Side-chain requirements for a minibinder against Timema replication protein A3

The site considered here, on replication protein A3 from Timema, mixes aliphatic and aromatic side chains with polar and charged groups across helices, strands and loops. A binder to such a surface must bury nonpolar area without stripping water from polar groups for which it offers no partner. This problem was explored with a helical minibinder of 74 residues. A script chose the mutations, and each mutant was built on and compared with the best design so far, termed the baseline. All structures and binding outcomes were computed, and none was measured.

Target sequence: MGSMDNSEIVSEPRMRVNGRHLAQFIGKPISIIGEVIKVNPNGMSLEISAVDDQRVIVNLTQPLDEPLFGLIEVRGKAHAKNIIVCDHYLVFPPEFQNSFDKTAYNNTIILLHAFANPFSV

Starting binder sequence: SKEEIEKELKKLGKNPEAIPMFRYKKIMEALGFGKKERKQLREEYEKGDPKRLRMFFSDDEIKVVMKVLEEEAQ

A model of the two together, with the target as the first chain:
Amino acid sequence: MGSMDNSEIVSEPRMRVNGRHLAQFIGKPISIIGEVIKVNPNGMSLEISAVDDQRVIVNLTQPLDEPLFGLIEVRGKAHAKNIIVCDHYLVFPPEFQNSFDKTAYNNTIILLHAFANPFSV
Amino acid sequence: SKEEIEKELKKLGKNPEAIPMFRYKKIMEALGFGKKERKQLREEYEKGDPKRLRMFFSDDEIKVVMKVLEEEAQ
Repeated sequence: MGSMDNSEIVSEPRMRVNGRHLAQFIGKPISIIGEVIKVNPNGMSLEISAVDDQRVIVNLTQPLDEPLFGLIEVRGKAHAKNIIVCDHYLVFPPEFQNSFDKTAYNNTIILLHAFANPFSV
Repeated sequence: SKEEIEKELKKLGKNPEAIPMFRYKKIMEALGFGKKERKQLREEYEKGDPKRLRMFFSDDEIKVVMKVLEEEAQ
């Protein structure tokens, strides 16, 4: 078995963002935390209220199997200033939601983007 | 606060990895992972069961997160 040539593999870090940051990250992999506001009846899109209270449309690649509500993290690519194409998502368990500090998370992500690279100096 | 951030950075400032570790400690705290919960995450990882860590953090993030968790264990 020969090794695969990895010159075609592009690794771009997934950036934690608030709704206010989406316009800067169009075409880039991101994650965002928010509370589900509604789910389209066809199960192919939903809306969240991000931690900074921005409304974000989340387009899914496969229909939802189950009702979706509560706090979630969406991982995908920013498509527009208020639209994400979702790769996958995490539904936070109810006990975790009680310990989640929305204000601290919002402020931390704002500070994260005040620096050039959030994974380094 | 800004003063607290500067104090922490000065304390860690001789190591260029210290700034991302500080940022990720704050992210973990905001997500509800206090000191007790972070110890549990480290123990899960060390036992070869990183399911919860991989649920909440990407592979790139886990590199930094584990440095934070390992430093706390000293």

The first mutant was R54→M/F56→Y/E61→Y. Binder R54 had only grazed target R75, whereas F56 had hydrogen-bonded through its backbone to target R16 and lain against target L90, F92 and F96. Binder E61 had formed a salt bridge with target R16 and touched target F119. Under these mutations, predicted affinity moved downward, and they were discarded. No reliable pose emerged, although loss of the salt bridge was a plausible cause.

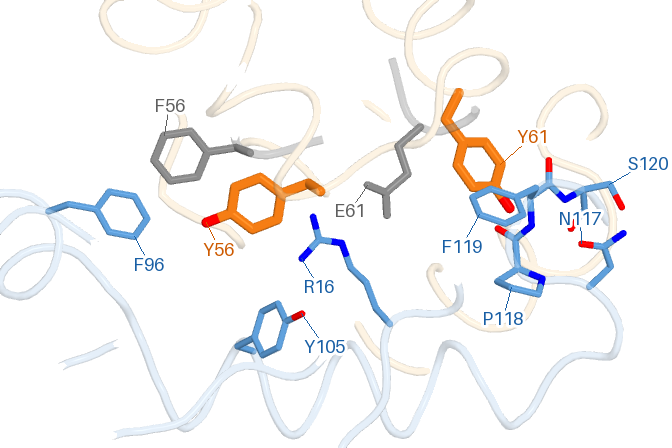
Binder F56→Y/E61→Y laid onto the earlier pose, with old side chains in gray, new ones in orange and target residues, including R16, F96 and F119, in blue. In every panel, a dashed line is a polar contact in that particular model; some don't hold up in repeat predictions, and the text doesn't count them.

I19→Y/E61→Q changed a binder isoleucine with no persistent target contact and replaced the glutamate paired with target R16. The predicted effect was unfavorable, and the baseline stood. The complex could not be modelled with confidence. Glutamine keeps roughly the shape of glutamate without its charge, so the charge may have mattered, though the added tyrosine could also have been responsible.

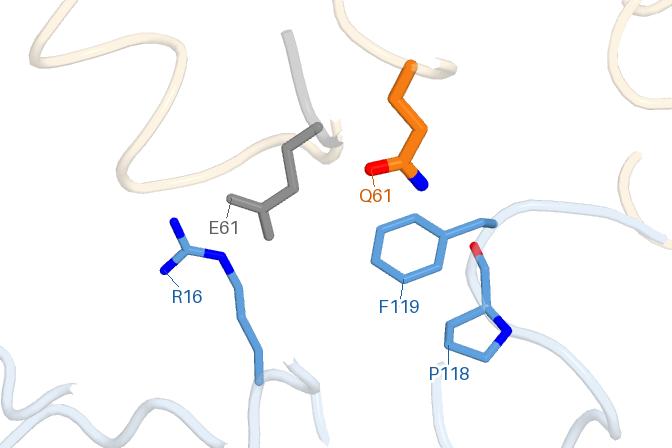
Binder E61→Q laid onto the earlier pose, beside target R16, P118 and F119.

F57→R/D60→N altered two peripheral binder residues, the first brushing target R16 and R75 and the second target P13. This mutant was predicted to bind more loosely and was set aside. Its placement was uncertain, but adding a positive charge and removing a negative one may have been costly near two target arginines.

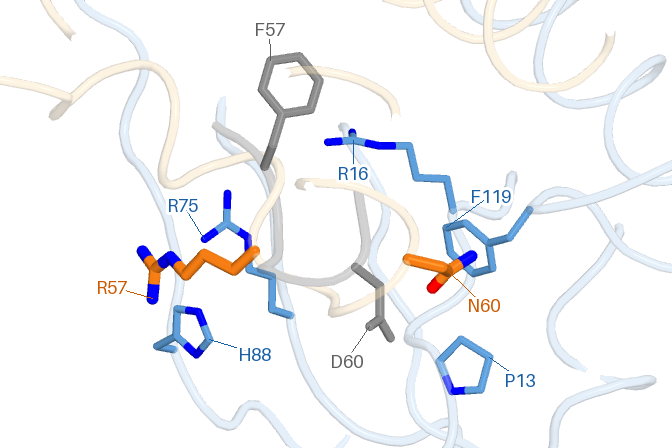
Binder F57→R/D60→N laid onto the earlier pose, near target P13, R16 and R75.

A30→Y/L31→K fell in the binder's second helix. A30 had shared a backbone hydrogen bond with target D101 and rested on target A104 and Y105, while L31 had met target F96, F100 and Y105. Judged against the baseline, the pair conferred diminished predicted binding and was not kept. No dependable pose was found. Tyrosine may have crowded the alanine's space, and lysine would be costly to desolvate among aromatic rings.

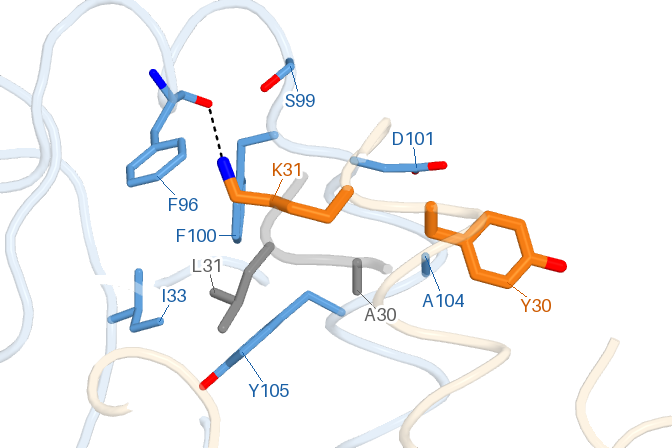
Binder A30→Y/L31→K among target F96, F100, D101, A104 and Y105.

In P16→S/D49→N/R52→M, only the proline had held a steady contact, with target V121. Predicted binding dropped, leaving the baseline in place. The mutant had no well-defined pose, and the earlier contacts did little to explain the loss.

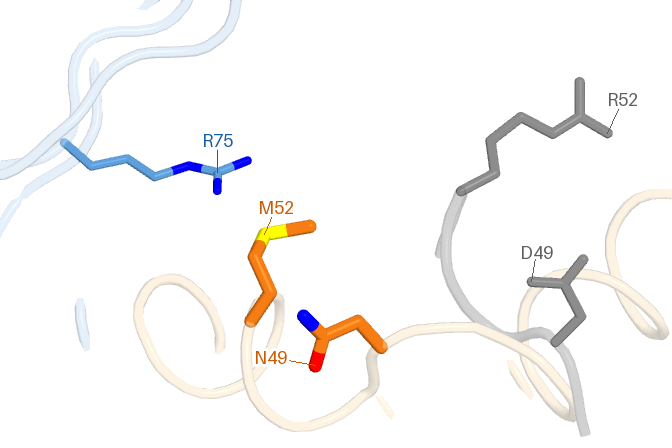
Binder D49→N/R52→M laid onto the earlier pose, with target R75.

P16→I/Y24→I/D60→F replaced binder residues that had touched, respectively, target V121, F119 and, faintly, P13. The computed effect on binding was unfavorable, and the mutations were dropped. Without a trustworthy pose the cause remained open, but making these positions hydrophobic was evidently not sufficient.

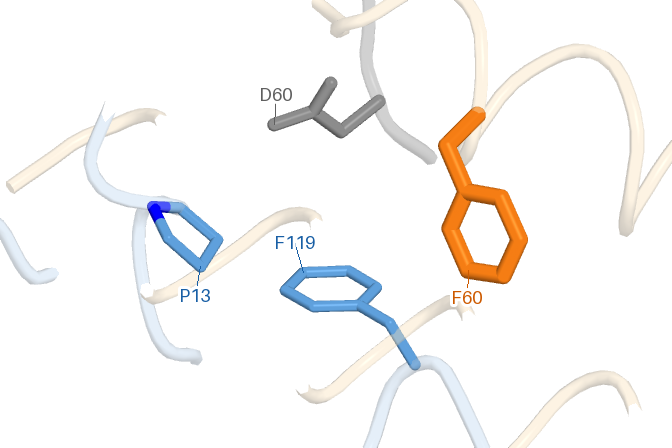
Binder D60→F laid onto the earlier pose, near target P13 and F119.

K2→L/I5→L lay in the binder's first helix, where K2 had made no lasting contact and I5 had just reached target L111. Under these mutations, predicted affinity moved upward, and the mutant became the baseline. Binder L2 now lay against target N107, I110 and L111, and binder L5 against target N107 and L111. Binder E6 also reached target L111, although binder P20 left target F119. The leucines, which favor helices, probably gave this helix a nonpolar face suited to the target helix opposite. Their separate contributions were not resolved.

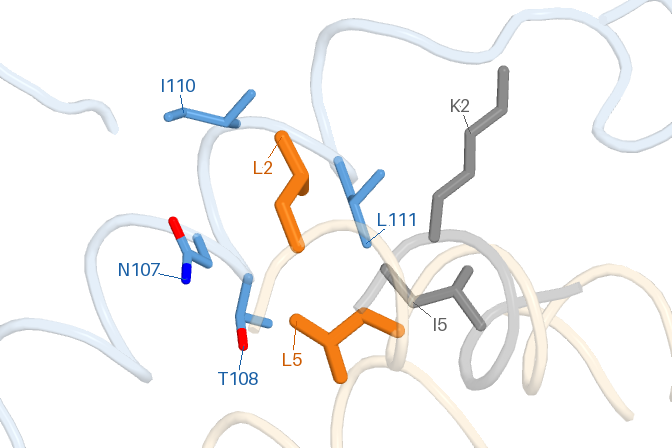
Binder K2→L/I5→L, with the old binder laid onto the new pose, beside target N107, T108, I110 and L111.

K26→R/G32→N changed binder residues in glancing contact with target T108 and S99, respectively. The pair was predicted to be unfavorable and was not retained. Binder R26 remained marginal, while N32 touched target F96 and hydrogen-bonded to target S99. The pose shifted, however: binder R23 gained target F115 and P118, binder L2 and E6 lost target L111, and the backbone bond between binder A30 and target D101 broke. Glycine may have permitted a loop geometry that kept these contacts aligned.

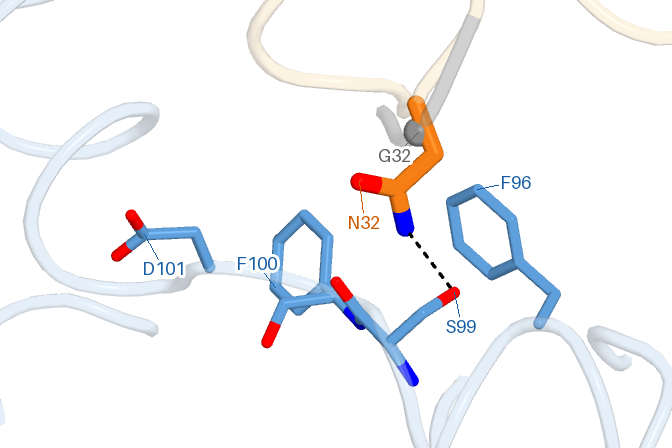
Binder G32→N beside target F96, S99, F100 and D101.

G13→M/K26→S replaced a binder loop glycine that had skimmed target P118 and F119, along with the lysine near target T108. Binding was predicted to be about on par with the baseline, which was kept. Binder M13 grazed target F115 and binder S26 settled against target T108, while binder L9 gained target L111 and binder P16 gained target F119. Additional contacts therefore did not guarantee a predicted benefit.

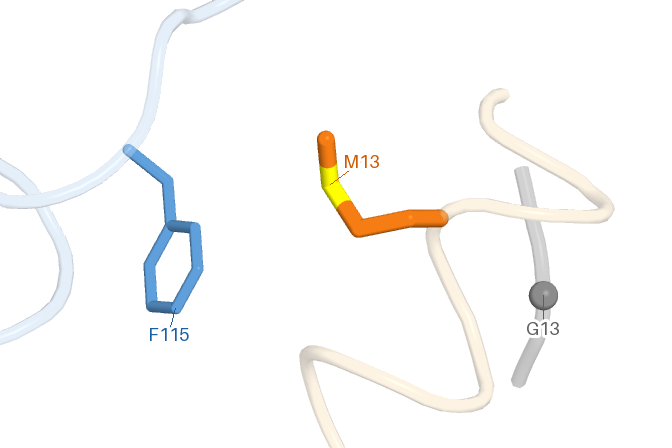
Binder G13→M, with the old binder laid onto the new pose, near target F115.

L5→V/F56→D shortened the binder leucine on target N107 and L111 and replaced the phenylalanine that adjoined target L90, F92 and F96 and bonded through its backbone to target R16. Judged against the baseline, it conferred greatly diminished predicted binding and was rejected. No credible pose remained. Substituting a carboxylate for a ring on a nonpolar patch was a likely penalty, and valine, shorter and less suited to helices, may have added to it.

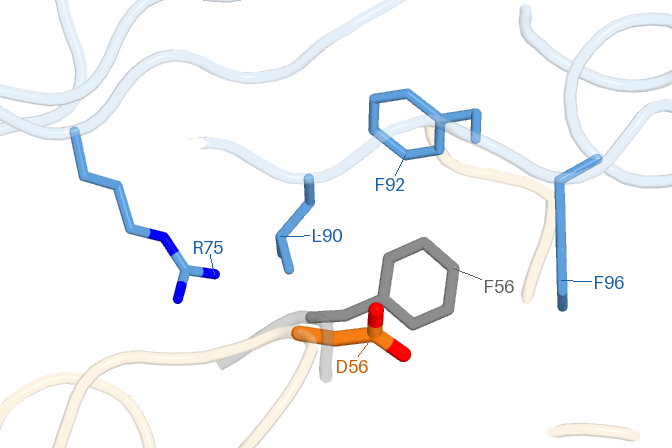
Binder F56→D beside target R75, L90, F92 and F96.

In R23→L/F33→L/P50→E, the arginine had rested on target L112, the phenylalanine had scarcely reached target F96, and the proline had lacked a steady partner. Predicted binding rose sharply, and all three mutations entered the baseline. Binder L23 covered target T108, L111 and L112, while binder I19 gained target F115 and binder P20 gained target P118 and V121. Neither L33 nor E50 engaged the target. Exchanging a charged side chain for leucine against a largely nonpolar helix face was the simplest explanation, although the other mutations could have acted through the binder's fold.

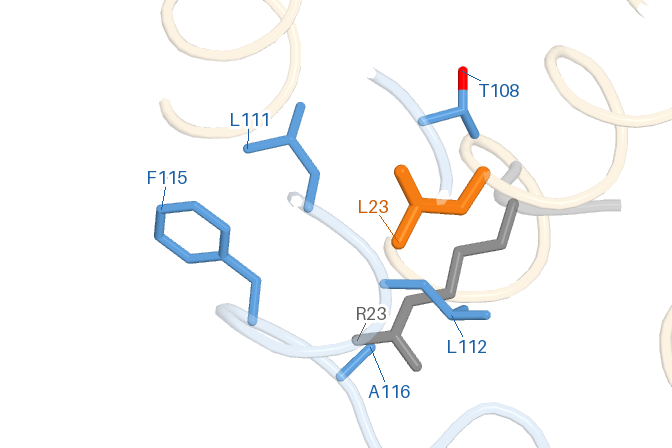
Binder R23→L with target T108, L111, L112 and F115.

L5→I/G32→T restored the original isoleucine opposite target N107 and L111 and replaced the glycine bordering target S99. Its computed effect was unfavorable, so the baseline was unchanged. Binder I5 kept only target L111. Binder T32 met target F96 and S99, but binder L31 lost target F100. Both replacements of G32 had thus added local contacts while others disappeared, consistent with a preference for glycine, though neither was tested alone.

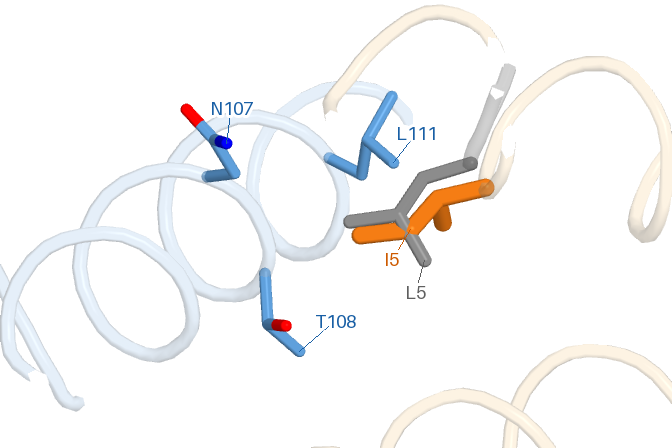
Binder L5→I beside target N107, T108 and L111.

Y24→A/E61→M removed a binder ring lying on target P118 and the glutamate that paired with target R16 and touched target F119. Under these mutations, predicted affinity moved steeply downward, and neither was kept. Binder A24 only brushed target F119, and M61 retained that neighbor without the salt bridge. Binder L2, L5 and E6 all lost target L111. Every mutant lacking the charge of E61 had now fared worse, which suggested a role for the ion pair, although other mutations had always accompanied its loss.

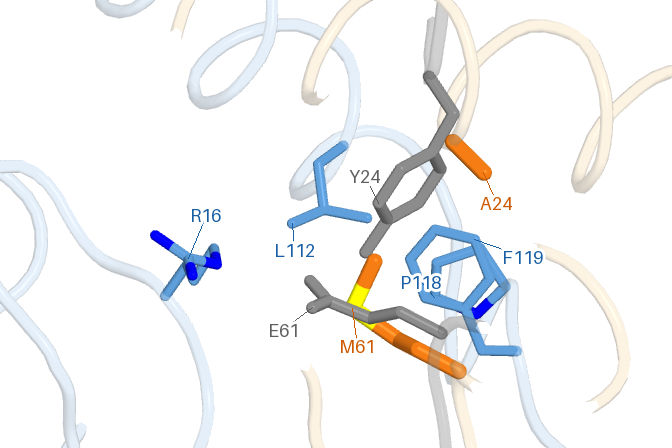
Binder Y24→A/E61→M with target R16, L112, P118 and F119.

E6→F/Y24→E/K26→Y changed binder residues in contact with target L111, P118 and T108, respectively. The prediction was strongly unfavorable, and the mutant was discarded. Binder F6 spanned target L111 and F115, and binder I27 gained target R16, but E24 found no steady partner and Y26 hardly touched target T108. Binder P20 lost target P118 and V121, and binder L23 lost target T108. As every mutant replacing Y24 had done worse, its ring may have helped to seat the second helix.

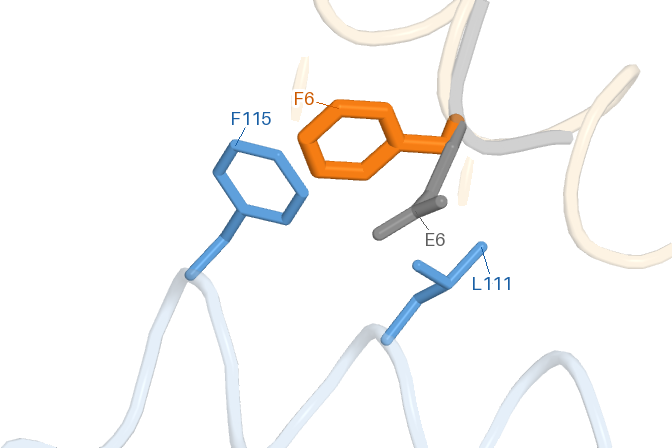
Binder E6→F beside target L111 and F115.

In L2→H/P16→I/D60→W, the leucine had lain on target N107 and L111, and the proline had grazed target S120. The aspartate had touched target P13 and F119 and hydrogen-bonded to the backbone of target R14. The mutant was predicted to be looser than the baseline and was not adopted. Binder H2 and I16 made no stable contact, and W60 kept only target P13. Binder E6 lost target L111, and binder P20 and K63 lost target V121. Loss of the leucine's packing or the aspartate's hydrogen bond could have accounted for the decline.

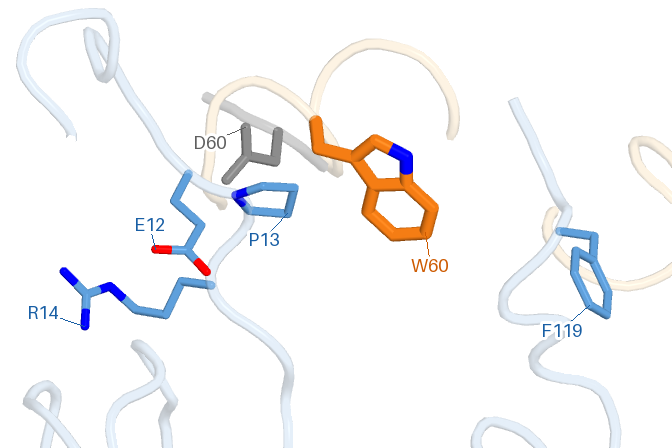
Binder D60→W near target E12, P13, R14 and F119.

E6→Q/L31→Y altered the binder glutamate on target L111 and the leucine against target F100 and Y105. Judged against the baseline, it conferred little change in predicted binding and was not carried forward. Binder Q6 kept target L111, and binder V64 gained target F119. Binder Y31 contacted target I33, F96 and F100, and hydrogen-bonded to target R16 and, through its backbone, to target S99. The pocket apparently had room for a ring, though the cost of desolvating the hydroxyl may have offset the new bonds.

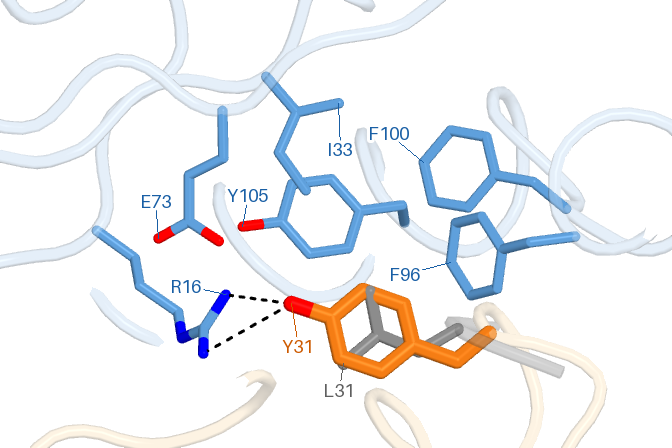
Binder L31→Y among target R16, I33, F96, F100 and Y105.

P20→I/L31→F replaced the binder proline on target P118 and V121 and, again, the leucine against target F100 and Y105. Predicted binding rose, and the mutant became the baseline. Binder I20 only skimmed target A116, whereas F31 fitted among target I33, F96, F100 and Y105. Binder L5 gained target T108, and binder E6 and K10 gained target F115, while binder D60, E61 and K63 lost their packing against target P13, F119 and V121, respectively. A ring without a hydroxyl plausibly suited this aromatic pocket, but removing proline from a helix may also have helped.

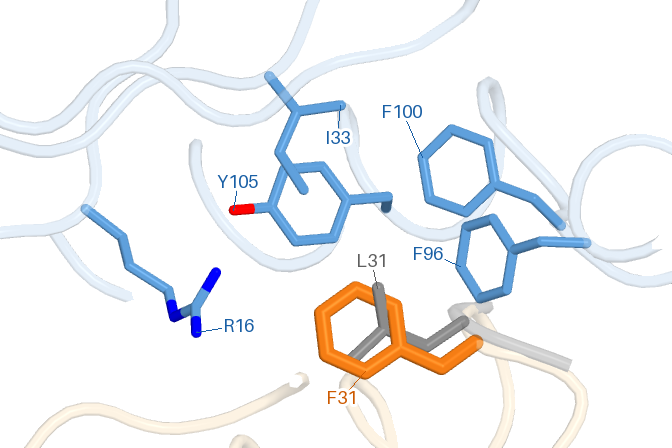
Binder L31→F among target R16, I33, F96, F100 and Y105.

This last baseline was the best design overall. It carried K2→L/I5→L/P20→I/R23→L/L31→F/F33→L/P50→E and was predicted to bind far better than the starting design, with a confidently modelled interface.

Final binder sequence: SLEELEKELKKLGKNPEAIIMFLYKKIMEAFGLGKKERKQLREEYEKGDEKRLRMFFSDDEIKVVMKVLEEEAQ

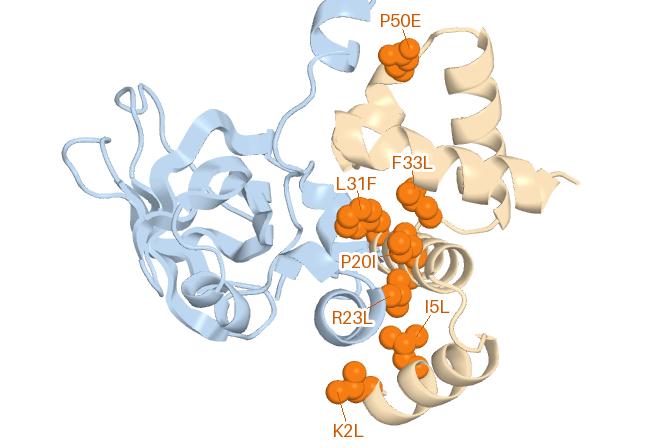
The whole final complex, with the target in pale blue, the binder in pale orange and side chains that differ from the start as orange spheres.

Taken together, the predictions favored nonpolar packing on two neighboring regions of the target. Along the target helix bearing N107, T108, L111, L112 and F115, they favored leucines at binder positions 2, 5 and 23, supported by binder E6, L9, K10, K26 and I27. In the pocket formed by target I33, F96, F100 and Y105, they favored phenylalanine at binder position 31, with binder F56 also covering target F96. Polar anchors completed the modelled interface: the backbone of the small binder residue A30 bonded to target D101, binder D60 to the backbone of target R14, and both the charge of binder E61 and the backbone of binder F56 engaged target R16.

The predictions disfavored mutants that placed charge at binder position 31 or 56, enlarged A30 or G32, replaced P16 or Y24, removed the acids at 60 and 61, or exchanged L5 for a β-branched residue. Because mutations always came in groups, these preferences remained inferences. The favored designs extended hydrophobic packing while preserving the polar anchors.